# Side-chain substitutions in a minibinder against a HicB antitoxin

The target was a bacterial toxin-antitoxin system HicB family antitoxin.

Target sequence: MKFEDYPINLTPIPGEEGGGYMVTVPDLPGCLADGDTIEHAIEEAQDAFRAWIMAEQEDKGSVPAPRTYSGQFVQRIPKTLHARLAMRAASEGISLNQLAATFLTEGLARHPEQKFDD

Starting binder sequence: MTAAELEERLSALGISAERVLAIAKKRLGGKYSKEELIETVQVLMILAIRKAKAQGASKEIINAIKKLTDKIIEEIKK

Co-folded model of the target and the binder:
Amino acid sequence: MKFEDYPINLTPIPGEEGGGYMVTVPDLPGCLADGDTIEHAIEEAQDAFRAWIMAEQEDKGSVPAPRTYSGQFVQRIPKTLHARLAMRAASEGISLNQLAATFLTEGLARHPEQKFDD
Amino acid sequence: MTAAELEERLSALGISAERVLAIAKKRLGGKYSKEELIETVQVLMILAIRKAKAQGASKEIINAIKKLTDKIIEEIKK
């Protein structure tokens, strides 16, 4: 497993907390690092990753695989929503899967993440 | 240094799972998700690492703080 295979979160640290940047690895929760620049924080995260991997390999004999996305997932939705999607897809001449993918894409575009700068 | 000695050194510095969780929950207030709690713990542990480095803490102590972070997050996910 390479560091580049894992998604990372890069978060600015507020100036009153010392400034700089924090890197966390969502799939490896104790793999965290910081630096005064983005480049330095990523370098520190690579070192933290190596240390984390070594410790996890010794402790459990394996390392969690990076989060990968096949494009497939199972969603349970209300029967009435399912029927509405199916009827709409039929009227538009496309598959239910295609319509759902279109709506999810539009939803992400219309509802950006709201935890950071506006 | 042993794992037990490292934990004792962290506790003497005021760094323990119970204390970190209490501070994180106080920062978040009444309602929060597990994800919000995890993120807050991670910020607190980075700040603890920065303080420890400023006080001349060894790499062993820094790594112990990171290991404690793993333990705290595992507990939150239960």

Every structure and binding outcome described here was predicted by computation, with no measurement behind it.

## 1. I46K

Binder I46, on helix 3, rested against target M22, L32, A33 and D34. With lysine there, predicted binding was far weaker. The candidate could not be placed reliably on the target, probably because burying a charge against methionine and leucine is costly. The starting design remained the template, the best design so far and the basis for the next substitution.

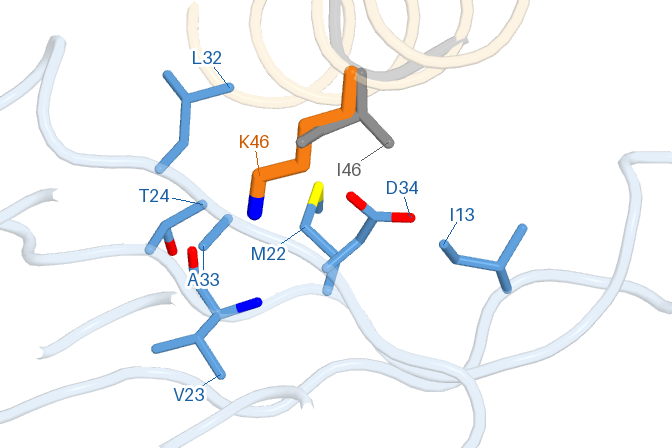
I46K laid onto the earlier design's pose, with the old side chain gray, the new one orange and target residues including M22, L32 and D34 blue. Only one of the repeated predictions is pictured each time, with dashes for its possible hydrogen bonds; the discussion ignores those that don't recur across predictions.

## 2. D70K

On binder helix 4, D70 hydrogen-bonded to target W52 and the backbone of G30. Reversing its charge was computed to be highly favorable. K70 gave up those bonds, lay against target P29 and formed a salt bridge with E56. Pairing with this glutamate apparently outweighed any repulsion from the target's nearby K60. D70K was carried forward.

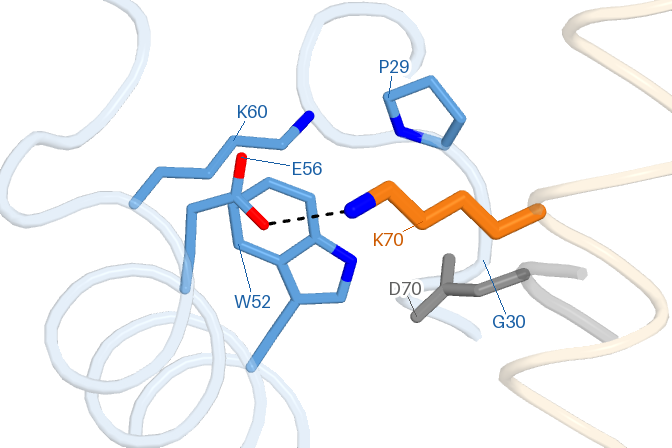
D70K beside target P29, G30, W52, E56 and K60.

## 3. K77Y

Further along helix 4, binder K77 only grazed target P26. Tyrosine left predicted binding essentially unchanged. The ring found no lasting contact with the target, suggesting that one marginal side chain had replaced another. The template kept K77.

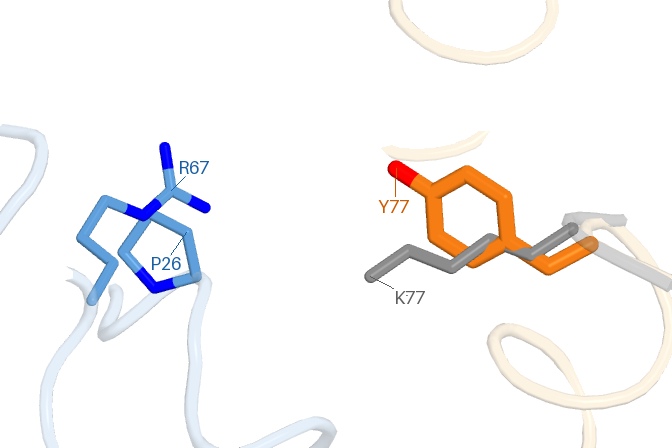
K77Y with target P26 and R67.

## 4. I46K

Lysine again replaced binder I46, now in the template carrying K70, where the isoleucine still met target M22, L32, A33 and D34. The substitution was computed to be very unfavorable. Once more no dependable binding arrangement emerged, so the salt bridge on helix 4 seemed unable to make up for disrupting this patch. I46 stayed.

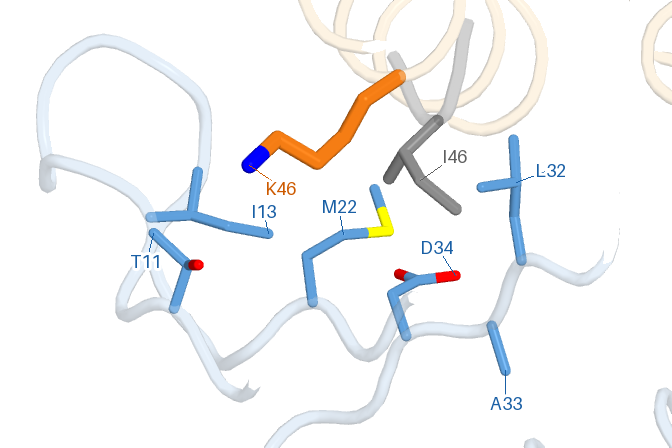
I46K among target I13, M22, L32, A33 and D34.

## 5. I46E

This candidate put a negative charge where binder I46 touched target M22, L32, A33 and D34. Predicted binding became much weaker, and the binder's placement was again uncertain. Since both signs of charge fared badly, the likely problem was the loss of a hydrophobic side chain against the target's strands. The template was unchanged.

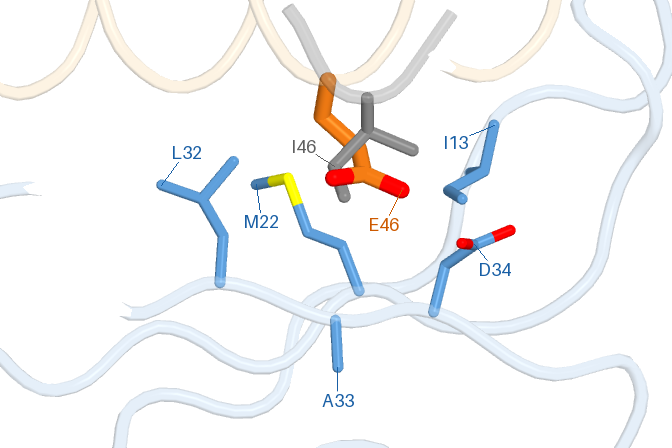
I46E among target I13, M22, L32, A33 and D34.

## 6. K77R

Arginine replaced binder K77, which had only a glancing contact with target P26. The candidate had stronger predicted binding than the template. R77 donated a hydrogen bond to the backbone of P26. Its long reach and guanidinium group plausibly allowed a bond that neither lysine nor tyrosine had made. K77R joined D70K in the template.

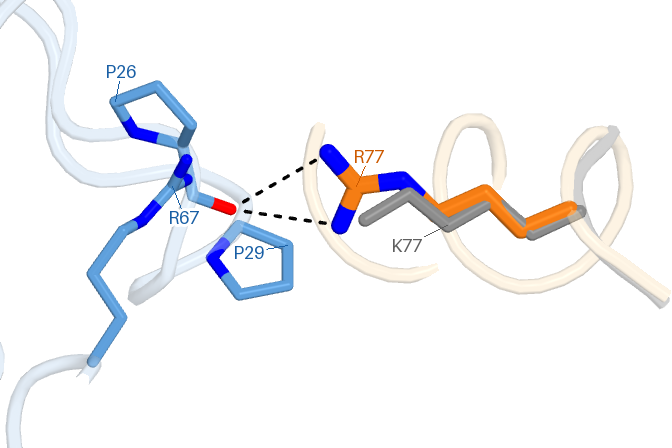
K77R near target P26, P29 and R67.

## 7. K70M

In this template, binder K70 lay against target P29 and W52 and paired with E56, close to the target's K60. Methionine was computed to be unfavorable. It preserved the contacts with P29 and W52 but lost the salt bridge, which suggested that lysine's charge was worth having even with a like charge nearby. K70 was retained.

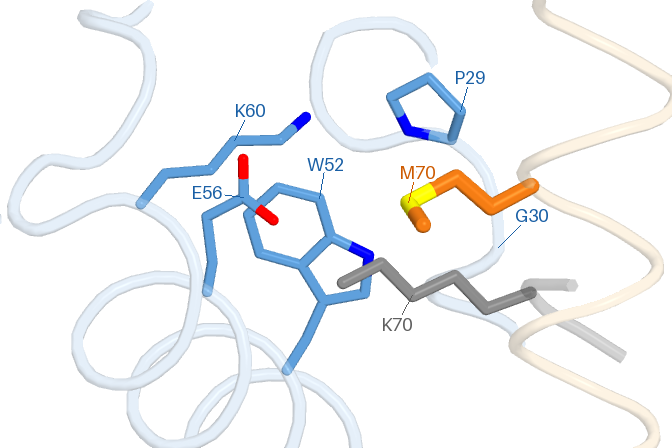
K70M with target P29, W52, E56 and K60.

## 8. R50K

Binder R50, on helix 3, hydrogen-bonded to the backbone of target G19 and formed a salt bridge with D34. Predicted binding was weaker with lysine. K50 kept the G19 bond and touched target G18, but the pairing with D34 passed to binder K53. Among other rearrangements, binder I46 lost contact with target A33 and D34. Lysine's small amino group probably could not span loop and strand as arginine had, and the template kept R50.

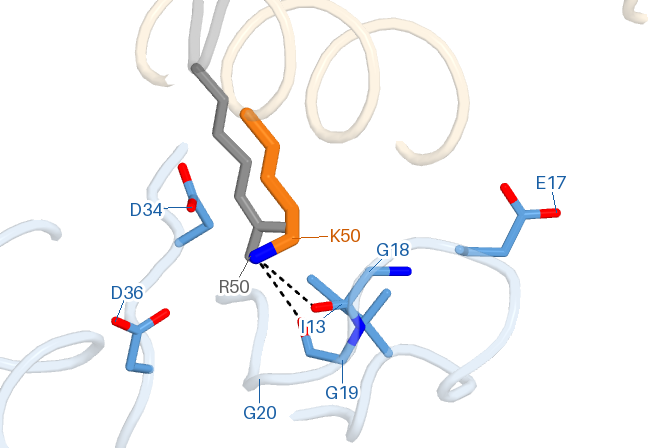
R50K beside target E17, G18, G19 and D34.

## 9. K70V

Valine took the place of binder K70, which contacted target P29, W52 and E56. The result was far weaker predicted binding. V70 made no salt bridge and merely brushed target P29, G30 and W52, while binder Q42 moved from target M22 to L32. Methionine had kept the packing at a smaller cost, so both length and charge seemed to matter here. The substitution was dropped.

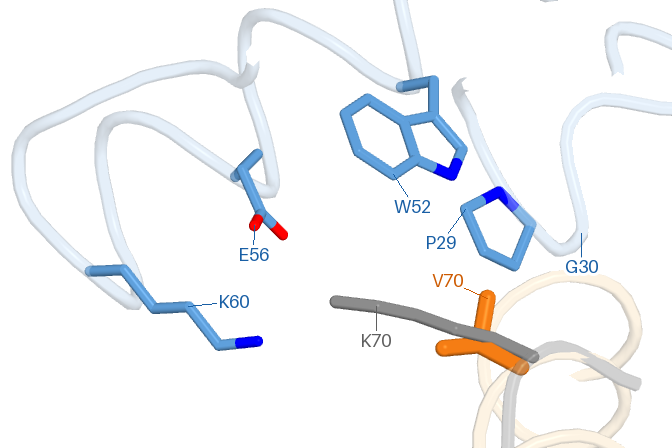
K70V with target P29, G30, W52 and E56.

## 10. R50H

Histidine replaced binder R50, the link between the target's G19 backbone and D34. This was computed to be strongly unfavorable. H50 touched target I13 and G18 and hydrogen-bonded to D34 and the backbones of G18 and G19, but made no salt bridge. The binder also shifted: its K53 took up target D34, while its R27 lost target E17 and its I46 lost target A33. The new local bonds apparently did not repay the loss of arginine's charge and reach. R50 stayed.

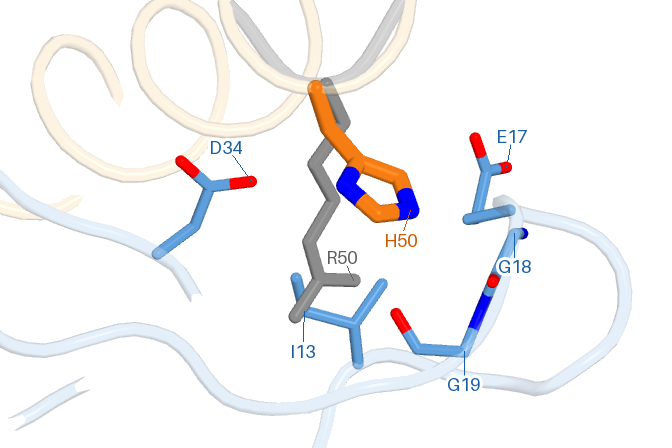
R50H, with the old binder laid onto the new pose, near target I13, G18, G19 and D34.

## 11. Q42V

Binder Q42, on helix 3, sat against target M22 and T24. Valine made predicted binding much weaker. V42 scarcely reached T24, and binder R77 lost its bond to target P26, although contacts appeared elsewhere, including a salt bridge from binder E74 to target K60. Valine was probably too short to cover the strand surface, and its branched shape also suits a helix less well. The template kept Q42.

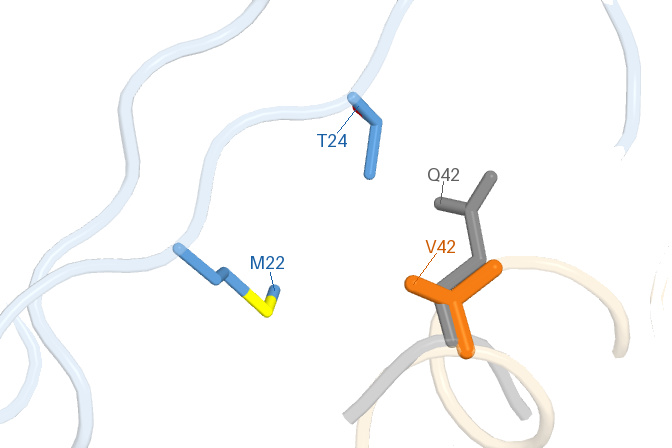
Q42V facing target M22 and T24.

## 12. R27M

From helix 2, binder R27 formed a salt bridge with E17 in a target loop. Exchanging it for methionine was computed to be unfavorable. M27 had no persistent contact with the target, presumably because a neutral chain offered the glutamate little attraction. The candidate was set aside.

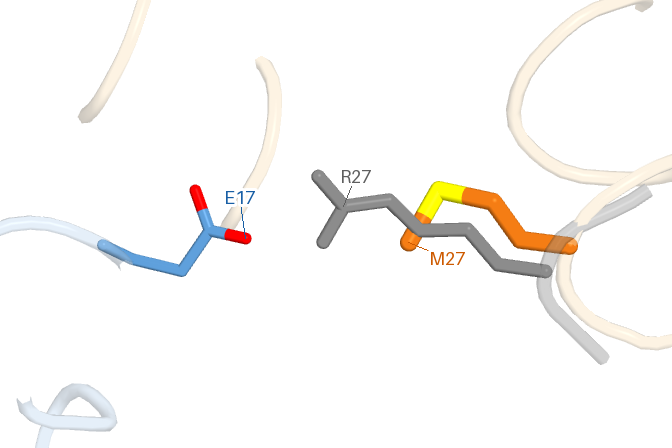
R27M and target E17.

## 13. R27A

Here binder R27, the partner of target E17, was cut back to alanine. Predicted binding was far weaker than the template's. A27 did not engage the target, and a new salt bridge between binder E74 and target K60 did not compensate. Losing the E17 pairing likely hurt both substitutions at this position, though the contacts did not explain why alanine cost more. R27 was retained.

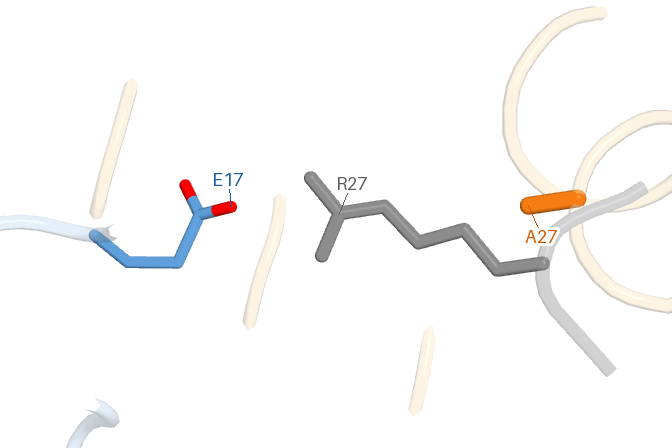
R27A and target E17.

## 14. K66M

Binder K66, on helix 4, made only faint contact with target G30, L32 and A48. Methionine was computed to be roughly neutral. M66 settled against A48, and gains elsewhere included a salt bridge from binder K53 to target E44, but binder R77 lost its bond to target P26. These changes may have cancelled out. The template stayed as it was.

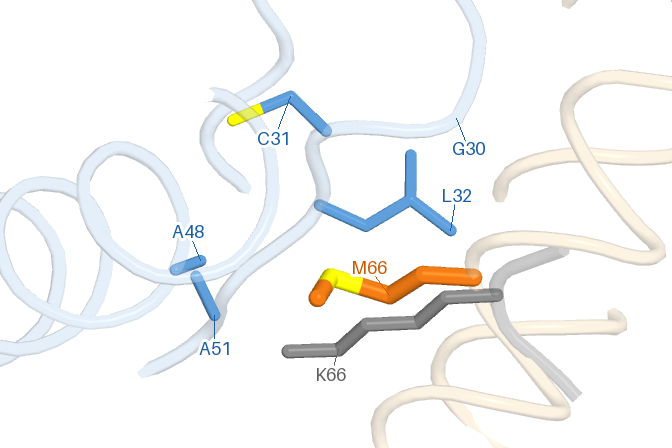
K66M near target G30, L32, A48 and A51.

## 15. T69Q

Binder T69, also on helix 4, was tucked against target G30 and L32. Glutamine gave much weaker predicted binding. Yet Q69 still touched L32 and gained a hydrogen bond to the backbone of G30, so the contacts did not account for the result. A longer polar chain might have been hard to accommodate so close to the target. T69 was kept.

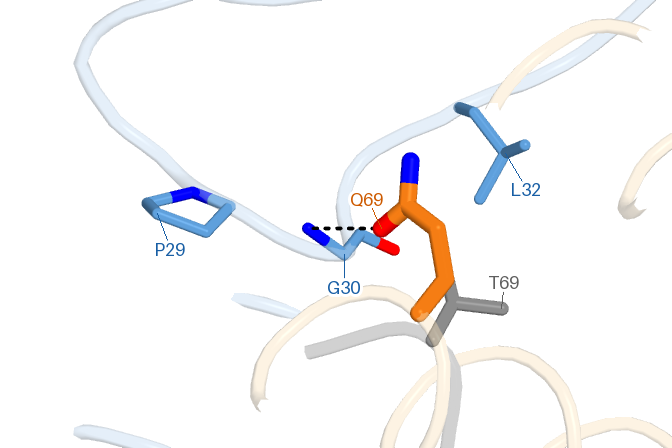
T69Q beside target P29, G30 and L32.

## 16. K66R

Arginine replaced binder K66, which lightly touched target G30, L32 and A48. The substitution was computed to be favorable. R66 both lay against A48 and hydrogen-bonded to the backbone of L32. Changes elsewhere resembled those with methionine, including the salt bridge gained by binder K53 and the bond lost by binder R77, and binder T69 also left target L32. That comparison pointed to the backbone bond as arginine's likely advantage. K66R entered the template.

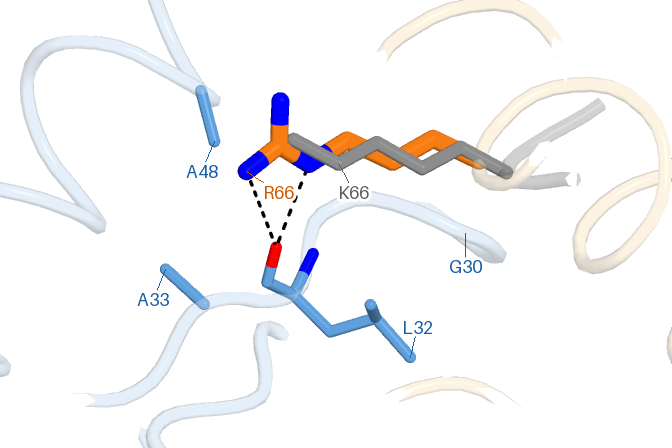
K66R with target G30, L32, A33 and A48.

## 17. R66N

Asparagine was substituted for binder R66, which met the target's L32 backbone and A48. Predicted binding came out weaker. N66 kept the backbone bond but touched target G30 in place of A48. Binder T69 regained target L32 and binder K53 paired with target D34, without making up the difference. The position seemed to reward the backbone bond and the A48 contact together, and the template kept R66.

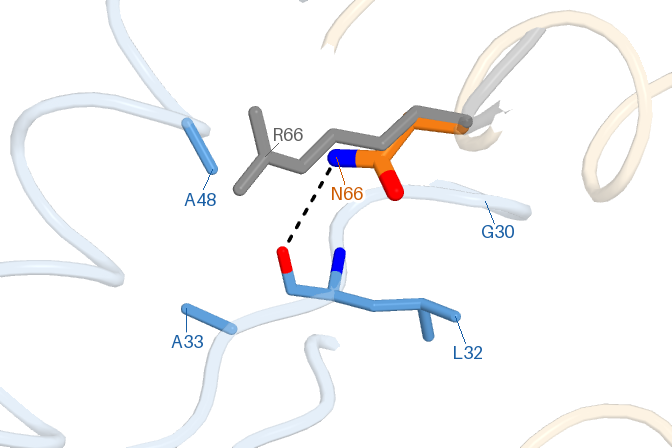
R66N with target G30, L32, A33 and A48.

## What the predictions favor

The best design overall carried K66R/D70K/K77R. Its predicted binding was far stronger than the starting design's, and its interface was modelled with confidence.

Final binder sequence: MTAAELEERLSALGISAERVLAIAKKRLGGKYSKEELIETVQVLMILAIRKAKAQGASKEIINAIRKLTKKIIEEIRK

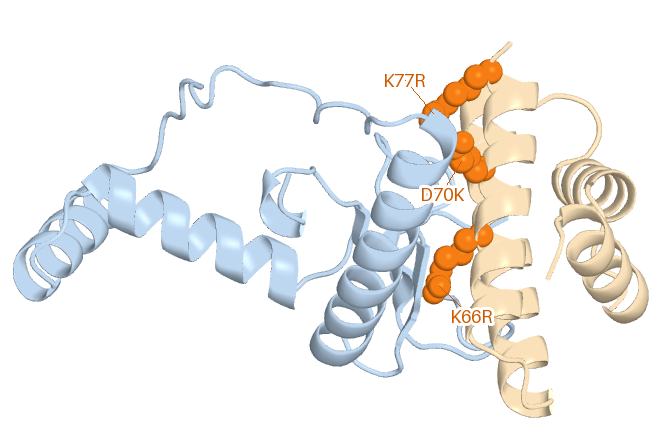
The final complex, with the target pale blue, the binder pale orange and the side chains of K66R/D70K/K77R as orange spheres.

On binder helix 3, the predictions favor a hydrophobic I46 against the target's strand surface at M22, L32, A33 and D34, with Q42 long enough to reach T24 and its neighbors. Around this patch they favor arginines: binder R27 for target E17, and binder R50 to join target D34 to the loop backbone at G19. Binder V43, L47 and I73 also contacted the target in the final model, and binder K53 and K67 paired with target E44 and D59 respectively, but none of these was varied.

On binder helix 4, the predictions favor a compact T69 among long, positively charged side chains. Position 70 is best served by lysine, lying along target P29 and W52 and pairing with E56, and position 66 by arginine, reaching both the target's L32 backbone and A48. Arginine is also favored at 77, although its bond to target P26 was absent from the final model.

The predictions argue against charge of either sign at binder position 46, neutral residues at 27 and 70, aspartate at 70, valine at 42, asparagine at 66 and glutamine at 69. At 50, even lysine or histidine is computed to be a poor stand-in for arginine.